Engineer: The target is a bacterial replication regulatory protein: MNKQQQTALNMARFIRSQSLILLEKLDALDADEQAAMCERLHELAEELQNSIQARFEAESETGT

The starting binder is an antibody Fv: VH: QVQLQQSGAELVRPGTSVKVSCKASGYTSTTGKSEWIKQRPGQGLEWIGVIYPGLGDINYNEKFRVKATLTADKSSSTAYMQLSSLTSDDSAVYFCARRRYTYWGQGTLVTVSA VL: DIVMTQAAPSVPVTPGESVSISCRSSKSLSSVLGKRGLFWFLQRPGQSPQVLIYRASIRASGVPDRFSGSGSGTAFTLRISRVEAEDVGVYYCMQFYRGTGTFGSGTRLEIK

This is the structural model for those sequences.
């Protein structure tokens, strides 16, 4: 995996992590609608991270 | 002190509709979600649906998507559930709940009788 | 479409002893999301349900510390130590996820 690919994957991991922290804060504030939006955001961020990782790992295996 | 006050018991005929209300008092937020739960006599709890009155989102248990219609009036902090095309299977106590089930209404008995 | 299974419809107990009530989810969510939406309720005879446990393990305000929740993934447990007569009722687990909720079938606690 090249440096730019690793940077993108690290950014996706950060987005996933931050969305979970935000979800916990919104729950503590009883912000029901925003928490529902943030739950979906977190799940999409997790999906994105997994998709990026799988793609870049496959490219590293075939690019050798 | 938050209280959820539901409308009174209903005795109705099959094929008609009924509308149950749930009014919150002492609540500091006018846009909190409201959830509805069904319980037949001697049976367990069934989740019906949730309404988010701020953005207007509504989610239903698929079993109740045609049966139940959720609405809300933000200015009065009142949630409503309408049940349509009533049958004897709809005879139950119906509860409202808010703030992730911290607060429950007292229940509304609906009896569908020929 | 989550199904919550409480395998025991009733559990007899002697006052002063401990009991565990089990709940299984048909869907394994991430540890955080599965716990976040996992609730335990008590319904005493003739009353509205009341929440006992939030987020799988956090006691609601005013709930005695003899009630505790644990578990993750697909398996969750409510433990009641030093059972008292006032604990009689039906206990429900519930999962809230993606804006929908699902109750378990309930477990009746009976004093023998």
């Amino acid at each position: 995996m090249n440096k730019q690919q690793q940077t993108a994957l690290n950014m996706a991991r950060f987005i996933r992590s931050q969305s979970l922290i935000l979800l916990e804060k919104l729950d503590a504030l009883d912000a029901d609608e925003q928490a529902a939006m943030c739950e979906r955001l977190h799940e999409l961020a997790e999906e994105l991270q997994n998709s990026i990782q799988a793609r870049f790992e496959a490219e590293s295996e075939t690019g050798t | 002190q938050v209280q959820l006050q539901q409308s009174g018991a209903e005795l109705v005929r099959p094929g008609t509709s009924v509308k149950v209300s749930c009014k919150a008092s002492g609540y500091t937020s006018t846009t909190g979600k409201s959830e509805w739960i069904k319980q037949r006599p001697g049976q367990g709890l069934e989740w019906i649906g949730v309404i988010y009155p701020g953005l207007g989102d509504i989610n239903y248990n698929e079993k109740f998507r045609v049966k139940a219609t959720l609405t809300a009036d933000k200015s009065s902090s009142t949630a409503y559930m309408q049940l349509s095309s009533l049958t004897s299977d709809d005879s139950a106590v119906y509860f409202c709940a808010r703030r992730r089930y911290t607060y429950w209404g007292q229940g509304t008995l609906v009896t569908v009788s020929a | 479409d989550i199904v919550m299974t409480q395998a025991a419809p009733s559990v007899p107990v002697t006052p002063g002893e401990s009991v565990s009530i089990s709940c299984r989810s048909s869907k394994s969510l991430s540890s955080v999301l599965g716990k976040r939406g996992l609730f335990w309720f008590l319904q005493r005879p003739g009353q509205s349900p009341q929440v006992l446990i939030y987020r799988a393990s956090i006691r609601a305000s005013g709930v005695p510390d003899r009630f505790s929740g644990s578990g993750s993934g697909t398996a969750f447990t409510l433990r009641i130590s030093r059972v008292e007569a006032e604990d009689v009722g039906v206990y429900y687990c519930m999962q809230f996820y993606r804006g929908t909720g699902t109750f378990g079938s309930g477990t009746r606690l009976e004093i023998k």

Where do they meet?

Analyst: On a mostly helical, acidic surface that includes Asp27, Asp30, Asp32, Glu33, Glu39 and Glu43, alongside nonpolar Leu20, Leu23, Ala36 and Met37. Binder residues are marked HC for heavy chain or LC for light chain and numbered sequentially along each; unmarked residues are the target's. Every structure and verdict here comes from prediction, not measurement.

Engineer: What does LC R55K in CDR-L2 do in the first round?

Analyst: It is predicted to be beneficial. The arginine only grazes Glu24 and Asp27, whereas lysine forms a salt bridge with Asp27. The charge is unchanged, so the shorter side chain probably places it better. This becomes the current lead.

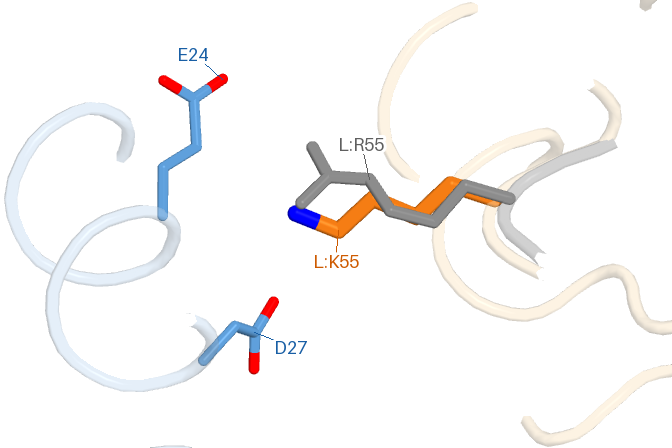
LC R55K beside Glu24 and Asp27, with the old side chain gray, the new one orange and target residues blue. Throughout, dashed lines are the polar contacts of just the one model drawn; only those that persist from model to model count as bonds in the text.

Engineer: And LC V32I with LC R36P, in CDR-L1?

Analyst: That variant is far less likely to bind, by the model. In the current lead, LC Val32 rests against Leu20, while LC Arg36 lies on Leu23 and pairs with Asp27 and Glu39. The variant has no reliable placement. Proline cannot supply those salt bridges and may distort the loop, though neither replacement is tested alone.

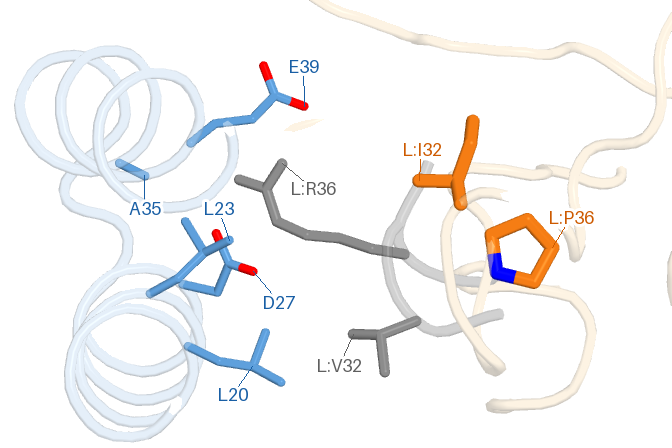
LC V32I and LC R36P overlaid on the earlier pose, near Leu20, Leu23, Asp27 and Glu39.

Engineer: How does HC G54N in CDR-H2 fare?

Analyst: It is predicted to be neutral. Asparagine keeps glycine's backbone hydrogen bond to Glu33 and adds side-chain bonding and packing there. The extra contact brings no evident gain, so glycine stays.

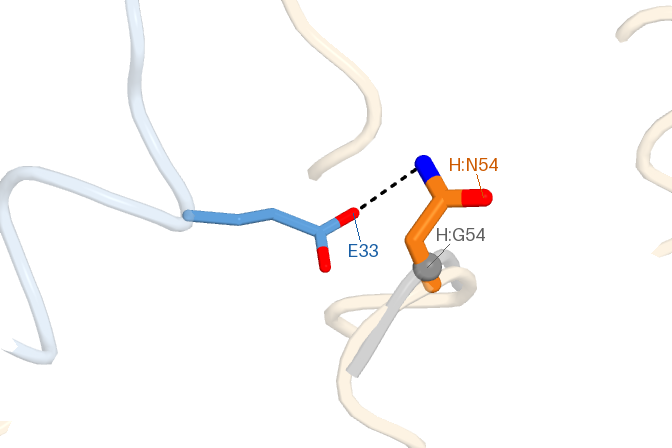
HC G54N beside Glu33.

Engineer: What about HC L55S in CDR-H2 with HC R99P in CDR-H3?

Analyst: The pair is computed to be unfavorable. Serine retains the backbone bond to Glu33 but loses leucine's packing against Glu33 and Met37. Proline gives up the salt bridge to Asp30, and neighboring HC Arg100 stops packing against Asp27. Either replacement could account for the decline.

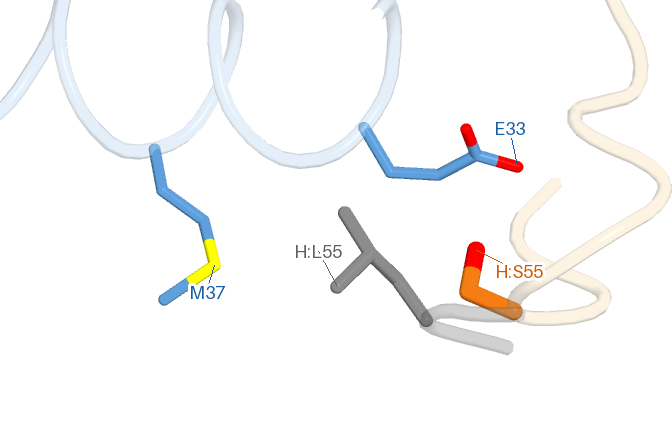
HC L55S with Glu33 and Met37.

Engineer: Suppose we combine HC Y52I in CDR-H2 with LC G99S in CDR-L3?

Analyst: The result is predicted to bind much more weakly. HC Tyr52 covers Glu33 and Ala36, while isoleucine reaches only Glu33, and HC Leu55 loses its backbone bond to that residue. Serine gains a hydrogen bond to Arg40 where glycine merely brushes Glu39, but that apparently cannot compensate.

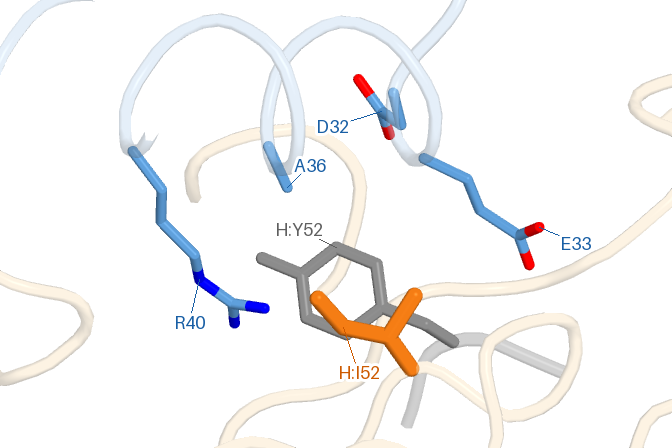
HC Y52I with Asp32, Glu33, Ala36 and Arg40.

Engineer: And HC D57E in CDR-H2 with LC G99A?

Analyst: This combination is predicted to bind more tightly, and both replacements enter the current lead. Aspartate hardly reaches Arg40; glutamate, a methylene longer, makes a salt bridge with it. Alanine, like glycine, only skims Glu39. Added reach is the plausible explanation, although this round does not separate the two.

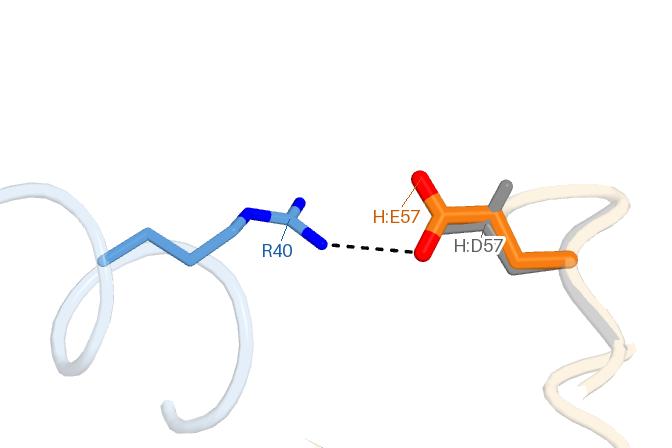
HC D57E beside Arg40.

Engineer: What happens with HC Y52E and HC L55V?

Analyst: They are predicted to be strongly deleterious. No dependable pose emerges to compare with the original packing on Glu33, Ala36 and Met37. Glutamate would put negative charge near Glu33, and valine is shorter than leucine, so both may contribute.

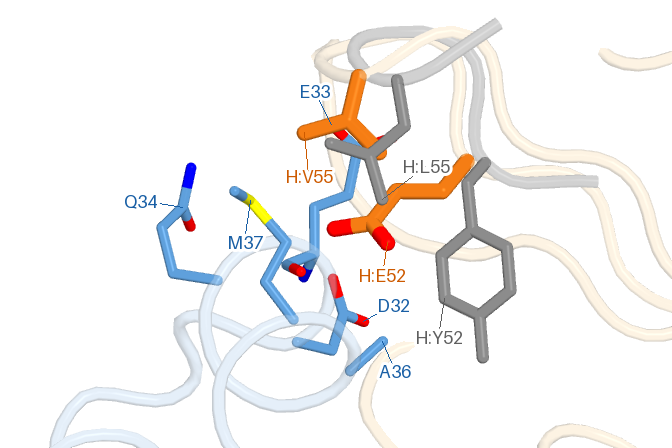
HC Y52E and HC L55V overlaid on the earlier pose, near Glu33, Ala36 and Met37.

Engineer: How about LC Y97S in CDR-L3?

Analyst: By the model, it is about as likely to bind as the current lead, which stays. Tyrosine's hydrogen bond and packing with Glu43 disappear, and serine scarcely meets Glu39. New packing of LC Leu33 on Glu39 and LC Arg98 on Glu43 may offset the loss.

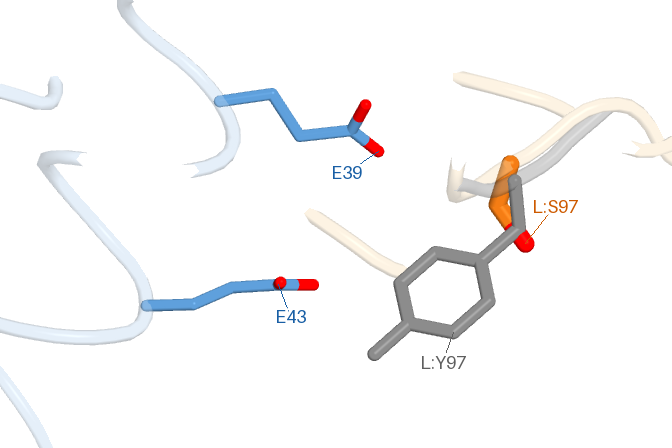
LC Y97S with Glu39 and Glu43.

Engineer: What comes of LC L33E with LC R36I, in CDR-L1?

Analyst: They are computed to be highly unfavorable. LC Leu33 normally lies against His42 and Glu43, and LC Arg36 bridges to Asp27 and Glu39. The variant docks differently, with the glutamate near like-charged Asp30 and the isoleucine just grazing Asp32. A more negative loop probably suits this acidic surface poorly.

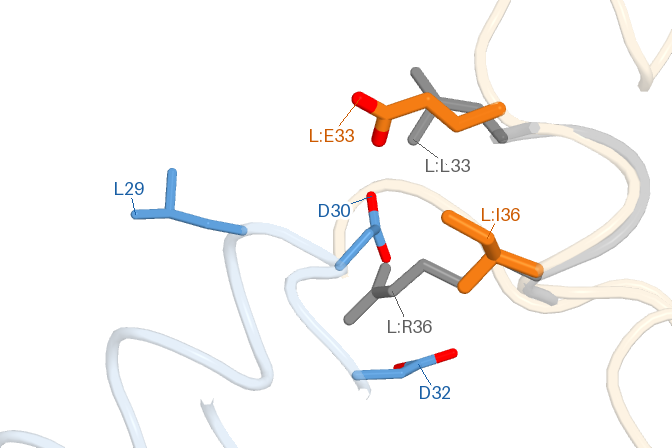
LC L33E and LC R36I near Leu29, Asp30 and Asp32, with the old binder overlaid on the new pose.

Engineer: And HC L55Q together with LC L33G?

Analyst: Binding is predicted to be much weaker, and the model finds no convincing arrangement. The leucines pack at separate parts of the site, HC Leu55 on Glu33 and Met37, LC Leu33 on His42 and Glu43. Polar glutamine and tiny glycine presumably replace that nonpolar surface badly, in unknown shares.

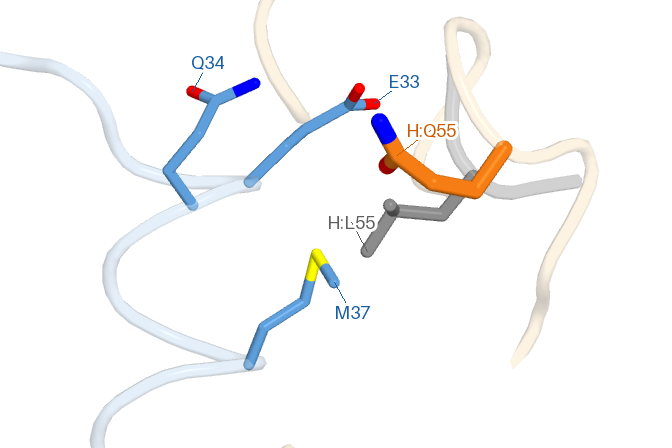
HC L55Q overlaid on the earlier pose, near Glu33, Gln34 and Met37.

Engineer: What does HC Y52W do alongside HC G54N?

Analyst: The pair is predicted to be severely deleterious. The loop's hold on Glu33 and Ala36 gives way to an uncertain pose. Since HC G54N alone is neutral in an earlier background, suspicion falls on the bulkier tryptophan or on the combination.

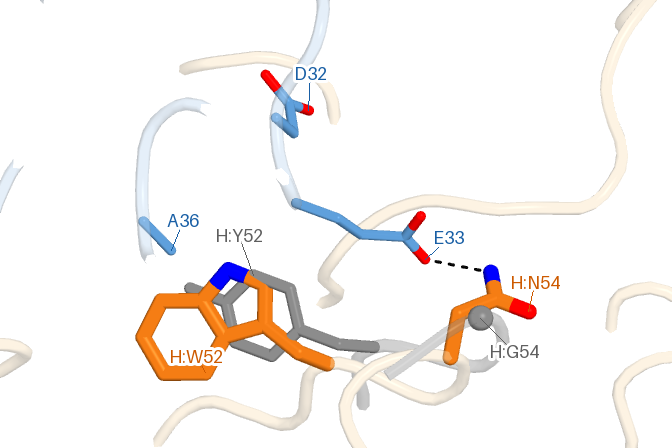
HC Y52W and HC G54N with Asp32, Glu33 and Ala36.

Engineer: How do HC P53A in CDR-H2 and LC K55R fare?

Analyst: They make binding far less likely, by the model. The restored arginine pairs with Glu24 in place of lysine's partner, Asp27, and alanine loses proline's faint contact with Glu33. The pose shifts, and both HC Tyr52 packing and the HC Gly54 backbone bond to Glu33 go. Undoing the first round probably contributes; alanine's share is unclear.

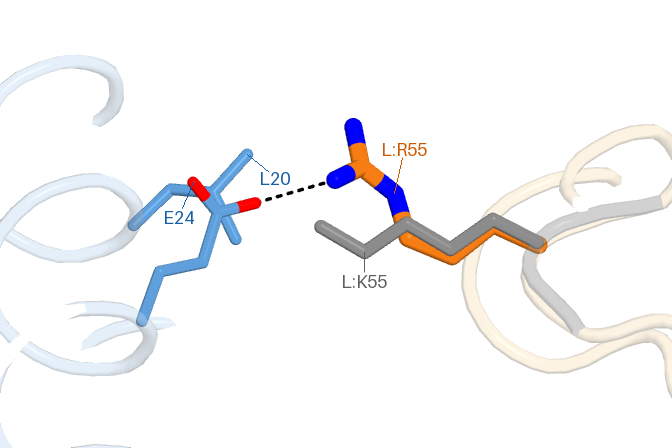
LC K55R near Leu20 and Glu24, with the old binder overlaid on the new pose.

Engineer: And HC Y52G alone?

Analyst: It is computed to be very unfavorable. Glycine removes the ring that lies across Glu33 and Ala36, and no trustworthy pose remains. This single replacement ties the loss directly to HC Tyr52.

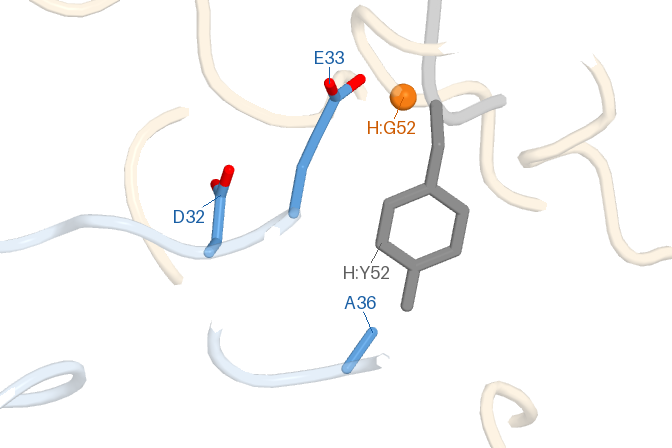
HC Y52G overlaid on the earlier pose, near Asp32, Glu33 and Ala36.

Engineer: What about HC Y52L with LC R36K?

Analyst: That design is predicted to bind far more weakly. Leucine keeps contact with Glu33 but misses Ala36. Lysine holds Leu23 and Asp27 but drops the Glu39 salt bridge, and LC Arg98 loses its backbone bond to Glu39. Preserving hydrophobicity and charge seems insufficient when the shapes change.

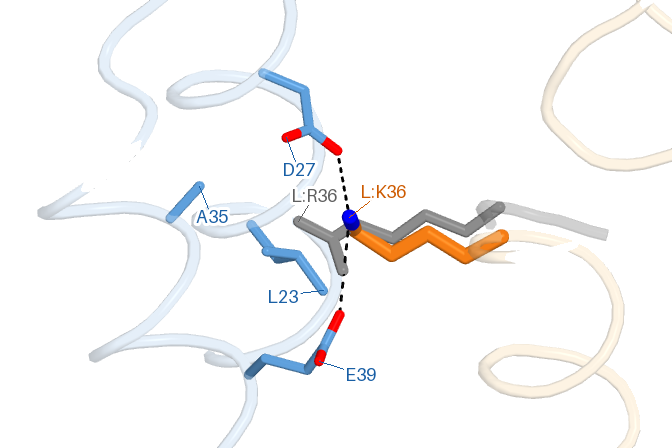
LC R36K with Leu23, Asp27, Ala35 and Glu39.

Engineer: And HC K33A in CDR-H1 with LC Y97E?

Analyst: Together they are predicted to be strongly deleterious, with no settled pose. Alanine removes the lysine side chain resting on Asp32, and glutamate puts an acid where tyrosine bonds to Glu43. Serine is tolerated at that LC position, so charge repulsion or the missing lysine is a likelier cause than the missing ring.

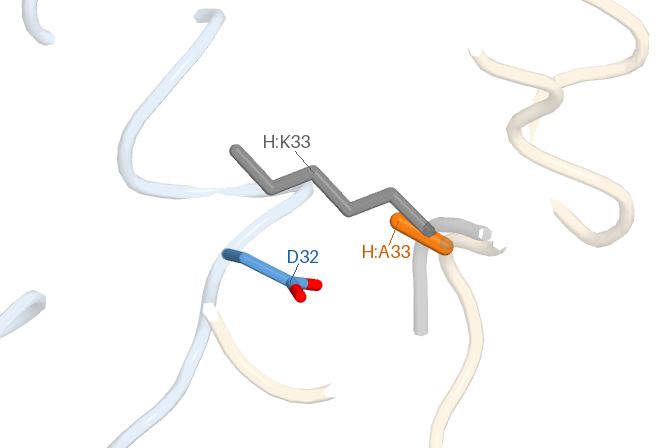
HC K33A overlaid on the earlier pose, near Asp32.

Engineer: What follows from HC T31D in CDR-H1 with HC P53A?

Analyst: This pair is computed to be favorable and joins the current lead. Threonine and proline only brush Glu33. Now aspartate packs against Asp32 and Glu33 and hydrogen-bonds to their backbone, while HC Ala53 and HC Gly32 form backbone bonds to Glu33. HC Arg100 also gains a salt bridge to Asp32. These bonds apparently outweigh placing an acid among acids, though neither replacement earns the credit alone.

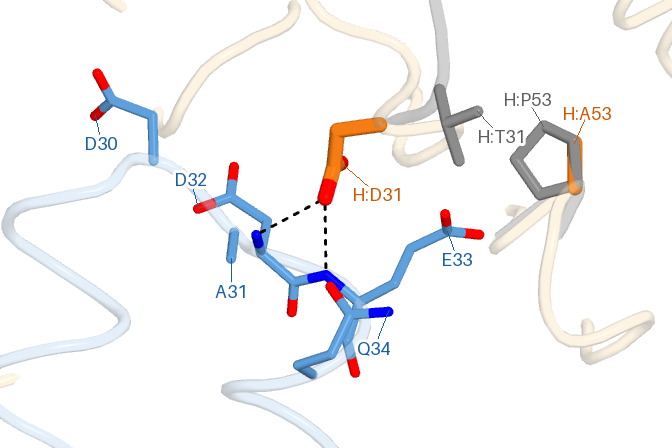
HC T31D and HC P53A with Asp30, Asp32, Glu33 and Gln34.

Engineer: How about HC G54V with HC L55D?

Analyst: The variant is less likely to bind, by the model. Both positions lose their backbone bonds to Glu33 as the pose shifts; valine meets Met37 and aspartate pairs with Arg40. HC Lys33 gains a salt bridge to Glu39, but HC Asp31 loses its bonds to the target backbone. The new charge pairs seem a poor exchange for that network.

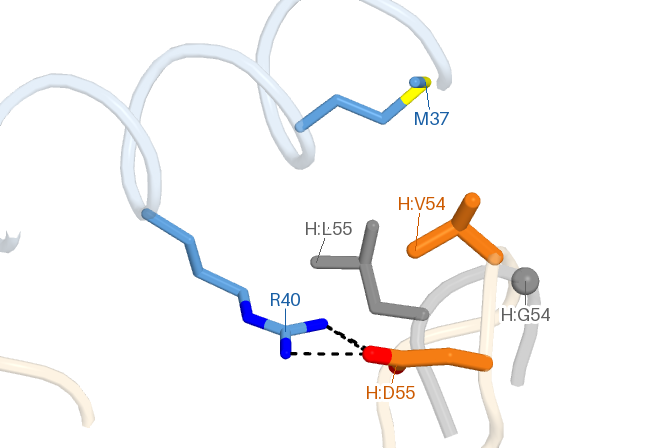
HC G54V and HC L55D near Met37 and Arg40, with the old binder overlaid on the new pose.

Engineer: Which design is best overall?

Analyst: The one carrying HC T31D, HC P53A, HC D57E, LC R55K and LC G99A. It has a confidently modelled interface and is predicted to bind far more tightly than the start: VH: QVQLQQSGAELVRPGTSVKVSCKASGYTSTDGKSEWIKQRPGQGLEWIGVIYAGLGEINYNEKFRVKATLTADKSSSTAYMQLSSLTSDDSAVYFCARRRYTYWGQGTLVTVSA VL: DIVMTQAAPSVPVTPGESVSISCRSSKSLSSVLGKRGLFWFLQRPGQSPQVLIYKASIRASGVPDRFSGSGSGTAFTLRISRVEAEDVGVYYCMQFYRATGTFGSGTRLEIK

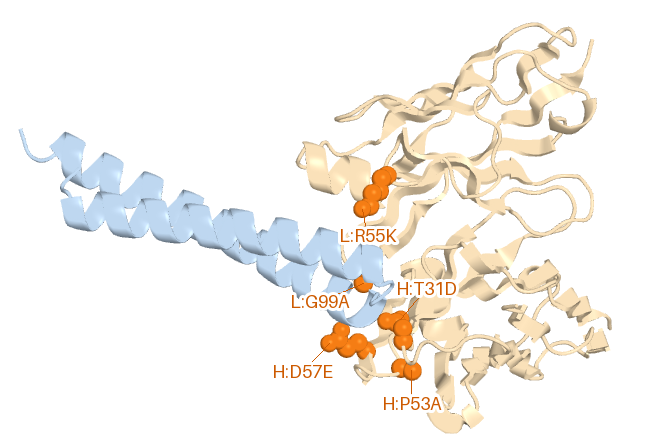
The final complex, with the target pale blue, the binder pale orange and side chains that differ from the start as orange spheres.

Engineer: What does this target want from a binder?

Analyst: The predictions favor well-placed positive charges: LC Lys55 at Asp27, LC Arg36 between Asp27 and Glu39, HC Arg99 and HC Arg100 around Asp30, and LC Arg98 at Glu43. Arg40 appears to suit the longer acid of HC Glu57.

They also favor backbone hydrogen bonding around Asp32 and Glu33, involving HC Asp31, HC Gly32 and HC Ala53 through HC Leu55. Packing comes from HC Tyr52 over Glu33 and Ala36, HC Leu55 on Met37, and nonpolar LC Val32 and LC Leu33. Serine at LC 97 and asparagine at HC 54 are each tolerated alone.

Every variant replacing HC Tyr52, HC Leu55, LC Leu33 or LC Arg36 is computed to be unfavorable, although only the tyrosine is tested singly. The predictions argue for keeping those side chains, and against adding acids near the target's acids without hydrogen bonds to support them.